User: A tryptophan stands out among the charged residues of a strand in this target, an archaeal polymerase nucleotidyl transferase domain-containing protein. How does the minibinder meet it?

Target: MKIHQKIVNELVEKYKKDKSTIAINLFGSLARGEERPNSDVDIEIISENVRKWRLLKKKKYGIEIDLVICPKEHLIYQFEKYPYLCYDYLNEKIIYDPKDFMKNLKRNIKKYFDKNSKIVKFWKNKLKIMKKNKAMGQDPKDAIKSYDEAEIKFSREHKVTRDYFRK

Starting binder: MSEEKVLLELDFGRFSPEDAEQLYAVMRRGFETSELDVSAEKLARMQAAIDRLRSGEDADAAREEARLLADMFLRRNLDRPAKVAERVQ

Structure prediction before any mutation:
């Protein structure tokens, strides 16, 4: 907790100085309040004017940091193309969002799921199983299989086509 | 504190065969070592999409398939793919 919060504060201070940074979110166990003393810090920087999605690994104070740099346009594309897979964004914790980009996006994601109760039931059940398994020290592989199942079950019913990435 | 290390760098807008192969290597290694829960079906779909991208046949559809597979794989708990990606380098 204290060490994880220190790392998060340092990363927020670093990236908020970058004018390309639109928002900063926590994901993973820290976002859910389920972290253990040795848990990683999982953090996502939503960036304007970057084209490439990047996964970086860092280590500080003995804690692993998984740092994602995500182009703003990529995040919008995910919601437009496969909104049924985006339930986990509702569980990401917004820690820097000066222009309300993530706040507005999460509101739209919530609106989608409010109209799609079968998909919500699916994800709530999978997250419940994953939380139980993690509390028991078991492998959280169910999250990976949950995305495969969701594709099979929902992709044909919930196709959304938009050309936000036309160039 | 050590320098940050870039484990994956993907141009999702263009999503070249090289982008797809970078991710496929992580998926394959995770499958082979049983460290990641990646199905043989997903590996086969990614390989097929890469082959179509390189041949030029149905390139737009192949790119979309590879991009979807990549997003599904990466959006889960990223700490597990990151550990495997570090070893693939």
């Amino acid at each position: 907790m204290k060490i994880h919060q220190k790392i998060v504060n340092e990363l927020v201070e670093k990236y908020k100085k970058d004018k390309s940074t639109i928002a900063i979110n926590l994901f993973g166990s820290l976002a859910r309040g389920e972290e253990r003393p040795n848990s990683d810090v999982d953090i996502e920087i939503i960036s304007e004017n970057v084209r490439k999605w990047r996964l970086l690994k860092k280590k500080k104070y003995g804690i692993e940091i998984d740092l994602v740099i995500c182009p703003k346009e990529h995040l919008i594309y995910q919601f437009e193309k496969y909104p049924y897979l985006c339930y986990d964004y509702l569980n990401e914790k917004i820690i820097y969002d000066p222009k309300d980009f993530m706040k507005n996006l999460k509101r739209n994601i919530k609106k989608y799921f409010d109209k799609n109760s079968k998909i919500v039931k699916f994800w709530k059940n999978k997250l419940k199983i994953m939380k139980k398994n993690k509390a028991m020290g078991q492998d959280p592989k169910d999250a990976i299989k949950s995305y495969d199942e969701a594709e099979i079950k929902f992709s044909r019913e919930h196709k959304v086509t938009r050309d936000y990435f036309r160039k | 504190m050590s320098e940050e290390k870039v484990l994956l760098e993907l141009d999702f807008g263009r999503f070249s065969p090289e982008d797809a192969e970078q991710l496929y290597a992580v998926m394959r290694r995770g499958f082979e070592t049983s460290e990641l829960d990646v199905s043989a079906e997903k590996l086969a779909r990614m390989q097929a999409a890469i082959d179509r991208l390189r041949s030029g046949e149905d390139a737009d559809a192949a790119r979309e398939e590879a991009r979807l597979l990549a997003d599904m794989f990466l959006r889960r708990n990223l700490d597990r793919p990151a550990k495997v990606a570090e070893r693939v380098q």

Model: That is target Trp53, met by binder Leu8, Leu10, Phe12 and Leu74. The binder's first strand pairs with the tryptophan's strand, while its third helix lies against target helices. Every structure and outcome here is a computational prediction, not an experimental measurement.

User: Take the binder swaps Glu3Ile/Lys42Arg. Loop residue Glu3 grazes target Lys57, and Lys42, in the second helix, forms a salt bridge with target Asp148.

Model: This candidate scores far below the start, which remains the parent sequence. No reliable pose emerges, so contacts cannot explain the drop.

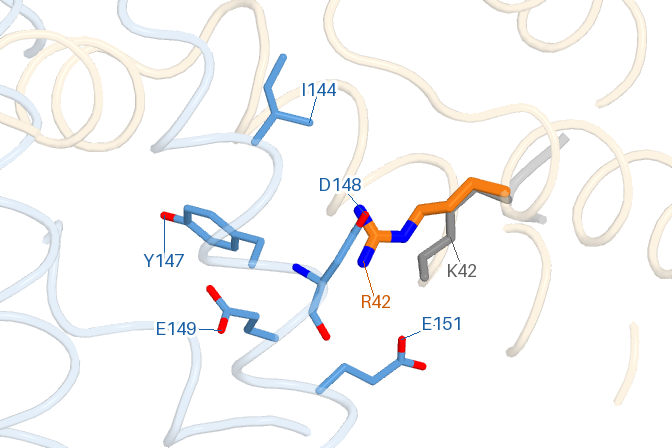
Lys42Arg is overlaid on the earlier pose near target Asp148 and Glu151, with the old side chain gray, the new orange and target residues blue. These views use one predicted model apiece and draw its polar contacts as dashes; the discussion ignores those that don't recur across predictions.

User: What about Glu9Gln/Leu78Tyr? Strand residue Glu9 touches target Lys52 and pairs with Arg54; loop residue Leu78 brushes target Phe27.

Model: The pair is predicted to be tolerated, without gain, and is not kept. Gln9 retains its neighbors but loses the salt bridge, which seems dispensable. Tyr78 finds no steady partner.

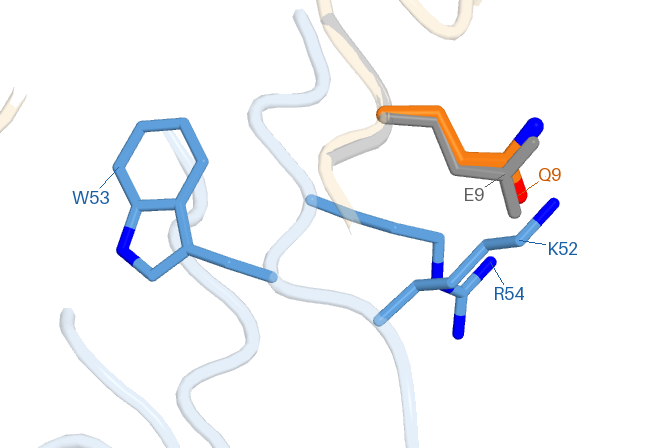
Glu9Gln is shown beside target Lys52, Trp53 and Arg54.

User: And Leu8Phe/Glu9Gln? Leu8 rests against target Trp53 and Leu55, sharing backbone hydrogen bonding with the latter.

Model: The predicted effect is negative. Phe8 keeps the backbone bond, but it and binder Leu10 lose Trp53. Since Gln9 is tolerated in the previous candidate, the bulky ring is the likelier cause.

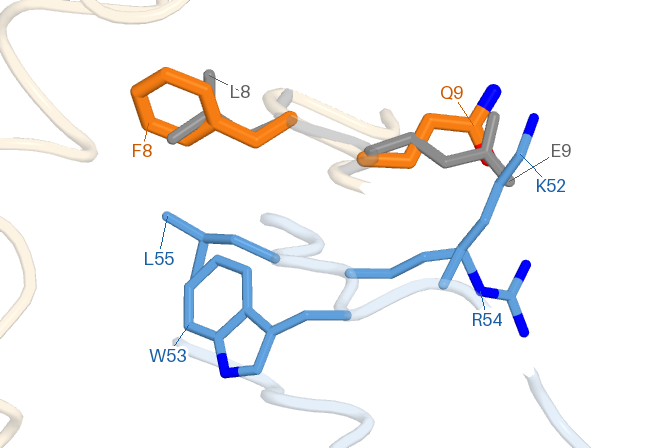
Leu8Phe/Glu9Gln is shown along target Lys52 to Leu55.

User: What of Met72Leu/Leu78Lys? Met72, in the third helix, lies against target Tyr147 and Glu151, while Leu78 hardly reaches the target.

Model: This scores above the parent sequence and replaces it. Leu72 meets target Leu85, and Lys78 forms a salt bridge with target Asp88. Hydrophobic packing and charge pairing may both help, though their shares cannot be separated.

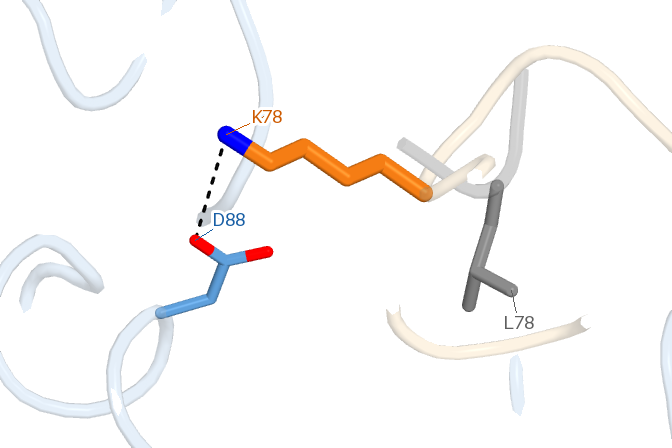
Leu78Lys is shown with target Asp88, the old binder overlaid on the new pose.

User: How about Met1Ala/Lys78Tyr? Terminal Met1 touches target Lys60, and Lys78 has that salt bridge.

Model: The calculation strongly disfavors it. The binder shifts, Ala1 has no stable contact, and Tyr78 lies on target Leu85. Losing the positive charge probably matters, which would explain why tyrosine can replace leucine here but not lysine.

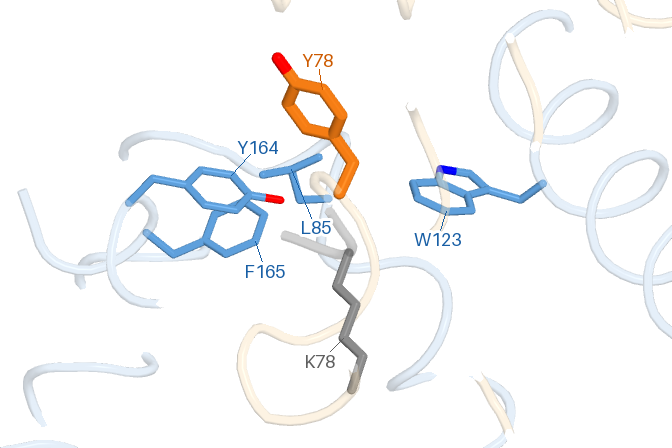
Lys78Tyr is shown near target Leu85 and Trp123, the old binder overlaid on the new pose.

User: And Glu35Arg/Arg45Ile? Loop residue Glu35 skims target Ile144; Arg45, in the second helix, skims target Phe165, Arg166 and Lys167.

Model: It scores below the parent sequence. Arg35 still skims Ile144, and Ile45 just reaches target Tyr164. Such faint contacts leave the decline unexplained.

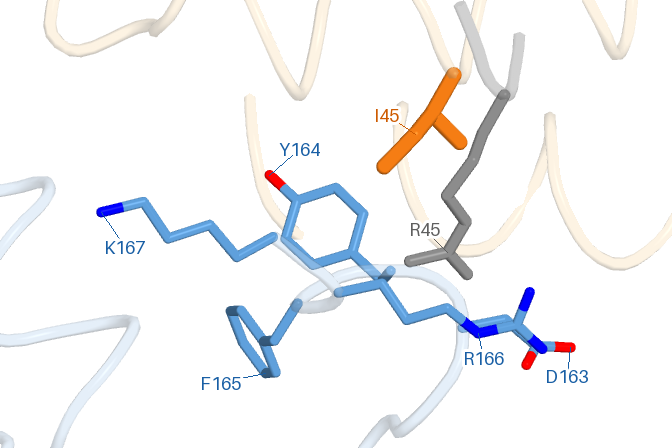
Arg45Ile is shown beside target Asp163 to Lys167.

User: What if Arg45 changes in Arg45Asp/Leu68Ala? Leu68, in the third helix, contacts target Tyr82 and Lys167.

Model: The predicted effect is neutral, so the parent sequence stays. Asp45 has no lasting partner, and Ala68 still reaches Tyr82. Neither long side chain appears essential.

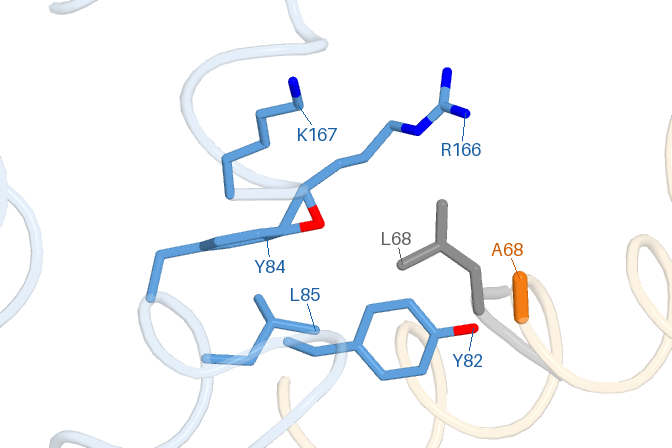
Leu68Ala is shown with target Tyr82, Leu85 and Lys167.

User: Consider Leu8Glu/Glu35Met. Leu8 sits on target Trp53 and Leu55, whereas Glu35 is peripheral.

Model: This is predicted to be severely damaging, and no dependable pose results. Placing a charge against that hydrophobic patch is a plausible cause, though it is not isolated.

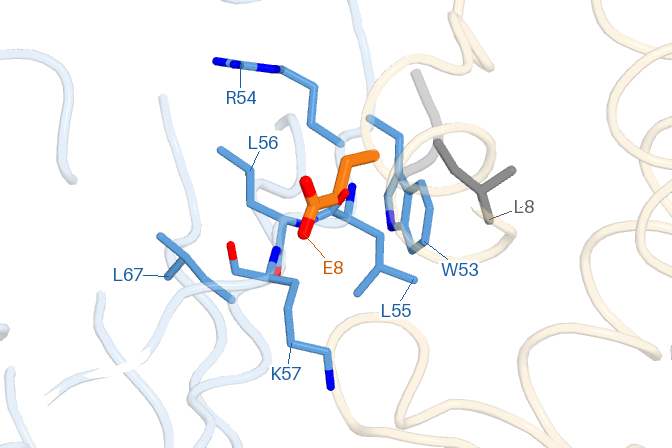
Leu8Glu is overlaid on the earlier pose beside target Trp53 and Leu55.

User: And Asp79Ser/Pro81Val? Loop residue Asp79 touches target Phe27 and Asp42; Pro81, in the fourth helix, grazes target Leu55.

Model: The calculation favors this candidate, which becomes the parent sequence. Ser79 keeps Phe27, Val81 still grazes Leu55, and binder Ala82 gains contact with target Asp66. Relieving repulsion between Asp79 and Asp42 is a likely reason, although replacing proline may contribute.

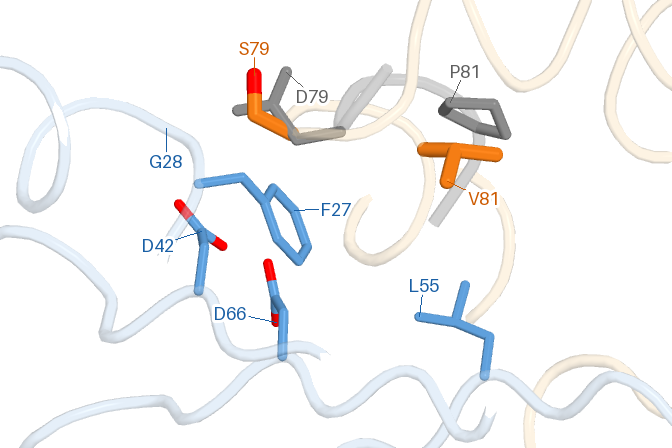
Asp79Ser/Pro81Val is shown with target Phe27, Asp42, Leu55 and Asp66.

User: What about Leu36Met/Ala82Glu? Loop residue Leu36 brushes target Ile144, and Ala82 sits against target Leu55 and Asp66.

Model: The predicted effect is strongly negative. Met36 makes no steady contact. Glu82 reaches target Lys57 but brings its charge near target Asp40 and Asp66, suggesting repulsion.

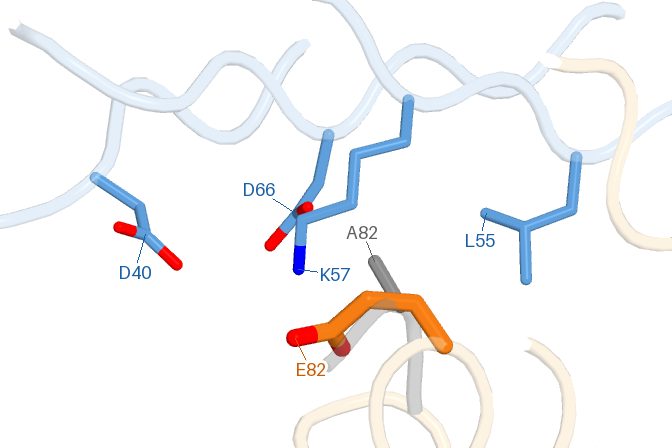
Ala82Glu is shown among target Asp40, Leu55, Lys57 and Asp66.

User: How does Leu8Ile/Lys78Arg fare? Leu8 retains its usual partners; Lys78 now touches target Phe27 and forms salt bridges with target Glu44 and Glu92.

Model: It scores about level with the parent sequence and is not kept. Both replacements preserve those contacts, presumably because their chemistry is similar, although binder Leu10 loses target Trp53.

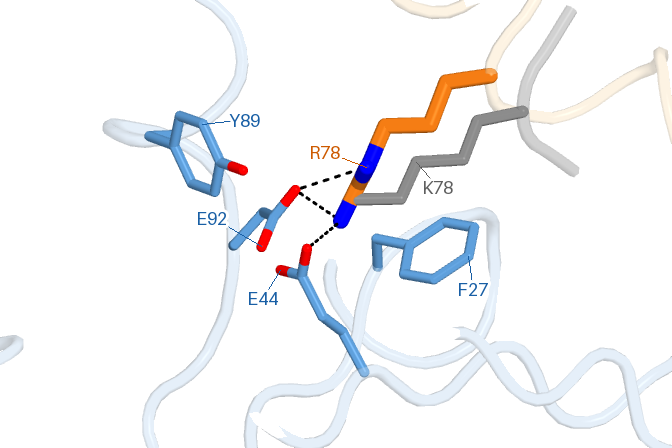
Lys78Arg is shown with target Phe27, Glu44 and Glu92.

User: And Asp11Gly/Arg45Lys? Loop residue Asp11 leans on target Arg51, and Arg45 on target Arg166.

Model: This scores far below the parent sequence. Neither replacement holds a contact, the pose moves, and binder Phe12 leaves target Trp53. Since position 45 tolerates aspartate in an earlier candidate, glycine loosening the loop is the more plausible cause.

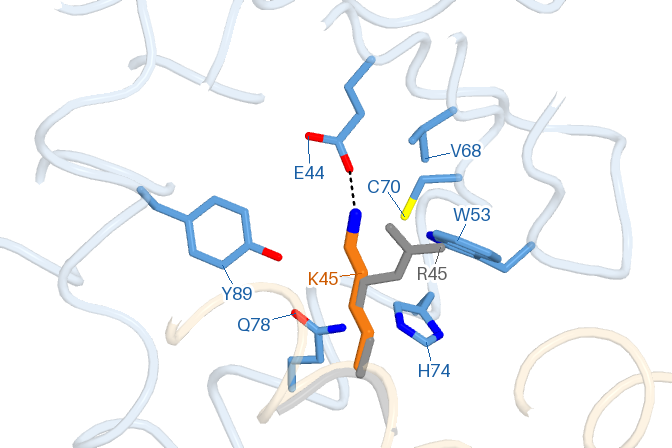
Arg45Lys is shown with target Trp53, His74 and Gln78, the old binder overlaid on the new pose.

User: Take the loop swaps Glu4Asp/Ser34Glu. Glu4 touches target Leu56 and pairs with Lys58; Ser34 meets target Pro140.

Model: They are predicted to be tolerated, with no gain, and the parent sequence stands. Asp4 keeps the salt bridge but loses Leu56, while Glu34 pairs with target Lys141. Water may compete with such charge pairs, limiting their value.

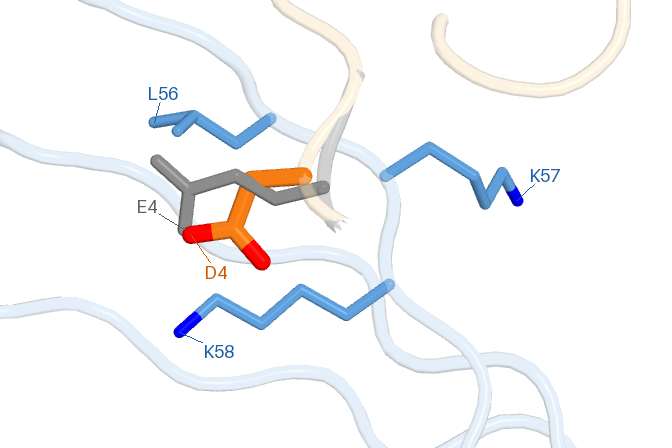
Glu4Asp is shown beside target Leu56, Lys57 and Lys58.

User: What of Lys5Tyr/Asp71Gln? Strand residue Lys5 bonds backbone to backbone with target Lys57; Asp71, in the third helix, hydrogen-bonds to target Gln78.

Model: The calculation is indifferent, so neither is kept. Tyr5 preserves the backbone bond and adds packing against Lys57. Gln71 trades its hydrogen bond for contact with target His74 and Tyr82, perhaps an even exchange.

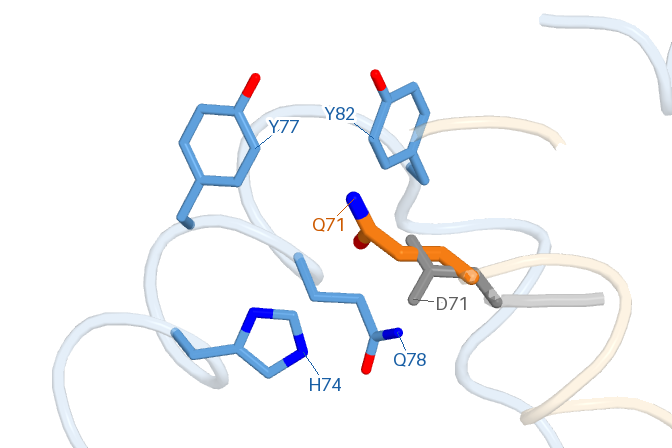
Asp71Gln is shown with target His74, Gln78 and Tyr82.

User: And Leu8Ala/Phe12Leu? Both original residues touch target Trp53, and Phe12, in a loop, also meets target His74.

Model: The pair is predicted to be highly damaging. Ala8 keeps only its backbone bond, and Leu12 only His74. The smaller side chains probably leave the tryptophan poorly covered.

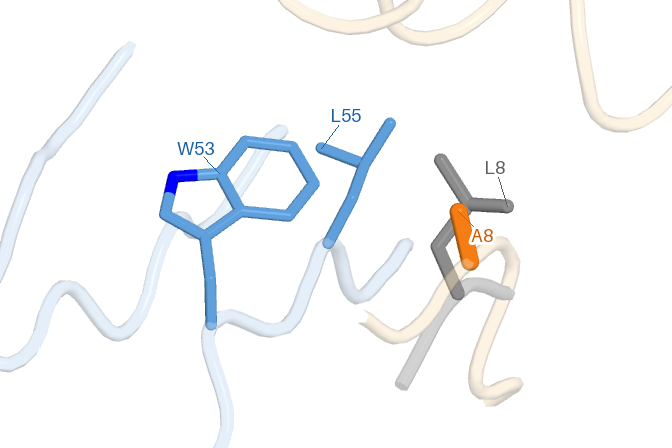
Leu8Ala is shown with target Trp53 and Leu55.

User: How about Glu4Lys/Leu8Phe? Glu4 pairs with target Lys58, and Leu8 lies on target Trp53 and Leu55.

Model: It is disfavored by the calculation. Lys4 forfeits the salt bridge. Phe8 keeps its contacts, while binder Leu10 loses Trp53, but that loss is tolerated with Ile8. The charge reversal or the ring's bulk may therefore matter more.

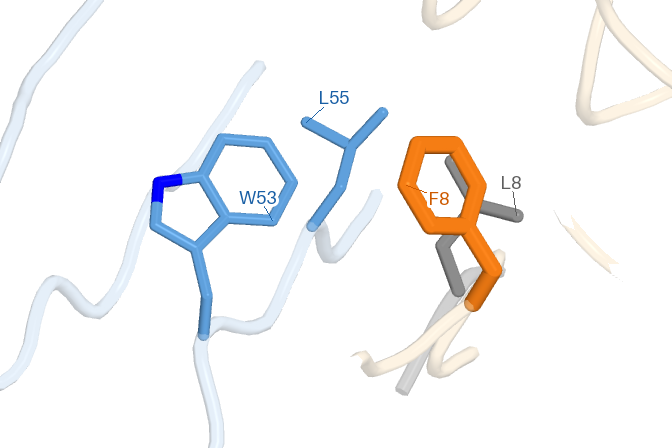
Leu8Phe is shown with target Trp53 and Leu55.

User: Consider Val6Ile/Ser39Tyr. Strand residue Val6 rests on target Leu56; loop residue Ser39 skims target Ile144 and Asp148.

Model: The predicted effect is negative. Ile6 keeps Leu56 and Tyr39 settles against Ile144, but binder Ser34 and Arg45 lose their partners. Added bulk might disturb the surrounding fit.

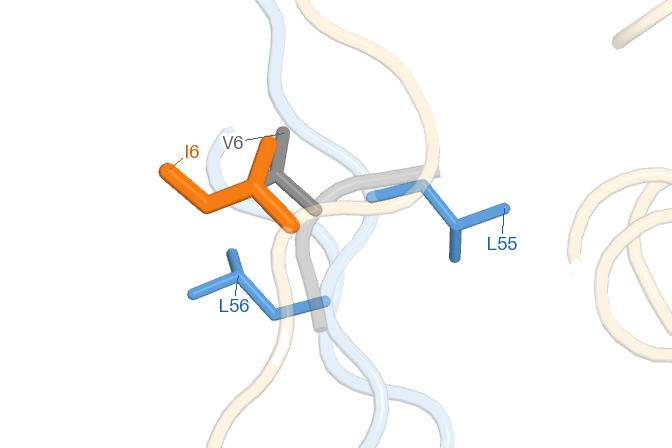
Val6Ile is shown beside target Leu55 and Leu56.

User: And Leu36Tyr/Lys42Pro? Leu36 brushes target Ile144, and Lys42 now pairs with target Glu151.

Model: This scores below the parent sequence. Tyr36 only grazes target Lys141. Pro42 loses the salt bridge and may also distort its helix, since proline lacks a backbone amide hydrogen.

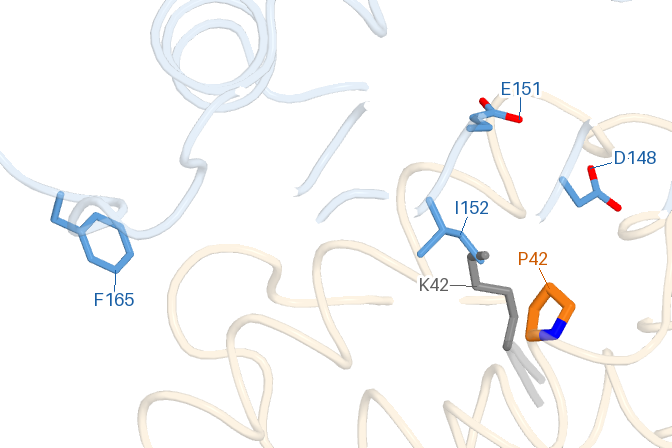
Lys42Pro is shown near target Asp148 and Glu151.

User: Which design is best overall?

Model: The one carrying Met72Leu/Leu78Lys/Asp79Ser/Pro81Val. It scores far above the start, and its interface is predicted with confidence.

Final binder: MSEEKVLLELDFGRFSPEDAEQLYAVMRRGFETSELDVSAEKLARMQAAIDRLRSGEDADAAREEARLLADLFLRRNKSRVAKVAERVQ

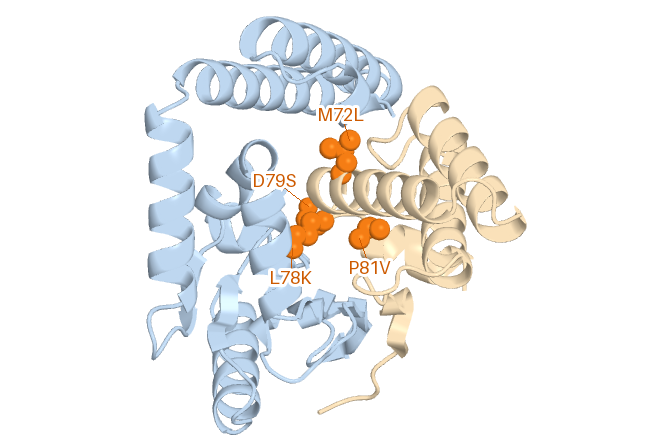
The whole final complex shows the target in pale blue and the binder in pale orange, with side chains that differ from the start as orange spheres.

User: What does this target want from a binder?

Model: The predictions favor a binder strand whose backbone, at positions 5, 7, 8 and 10, pairs with target Lys57, Leu55 and Trp53. Binder Leu8, Leu10, Phe12 and Leu74 give the tryptophan hydrophobic cover. Position 8 suits leucine or isoleucine, while candidates with alanine, glutamate or phenylalanine there score lower.

Farther along, they favor binder Leu72 against target Leu85, lysine or arginine at 78 near target Glu44 and Glu92, and small, uncharged residues at 79 and 82 beside the target's aspartates. Binder Lys42 and Arg76 complement target Glu151, and an acidic residue at binder position 4 complements target Lys58.

Because the swaps come in pairs, these individual preferences remain inferences. Overall, the predictions favor keeping the tryptophan covered and position 78 positive, while avoiding acids at 79 and 82, glycine at 11, and proline or arginine at 42.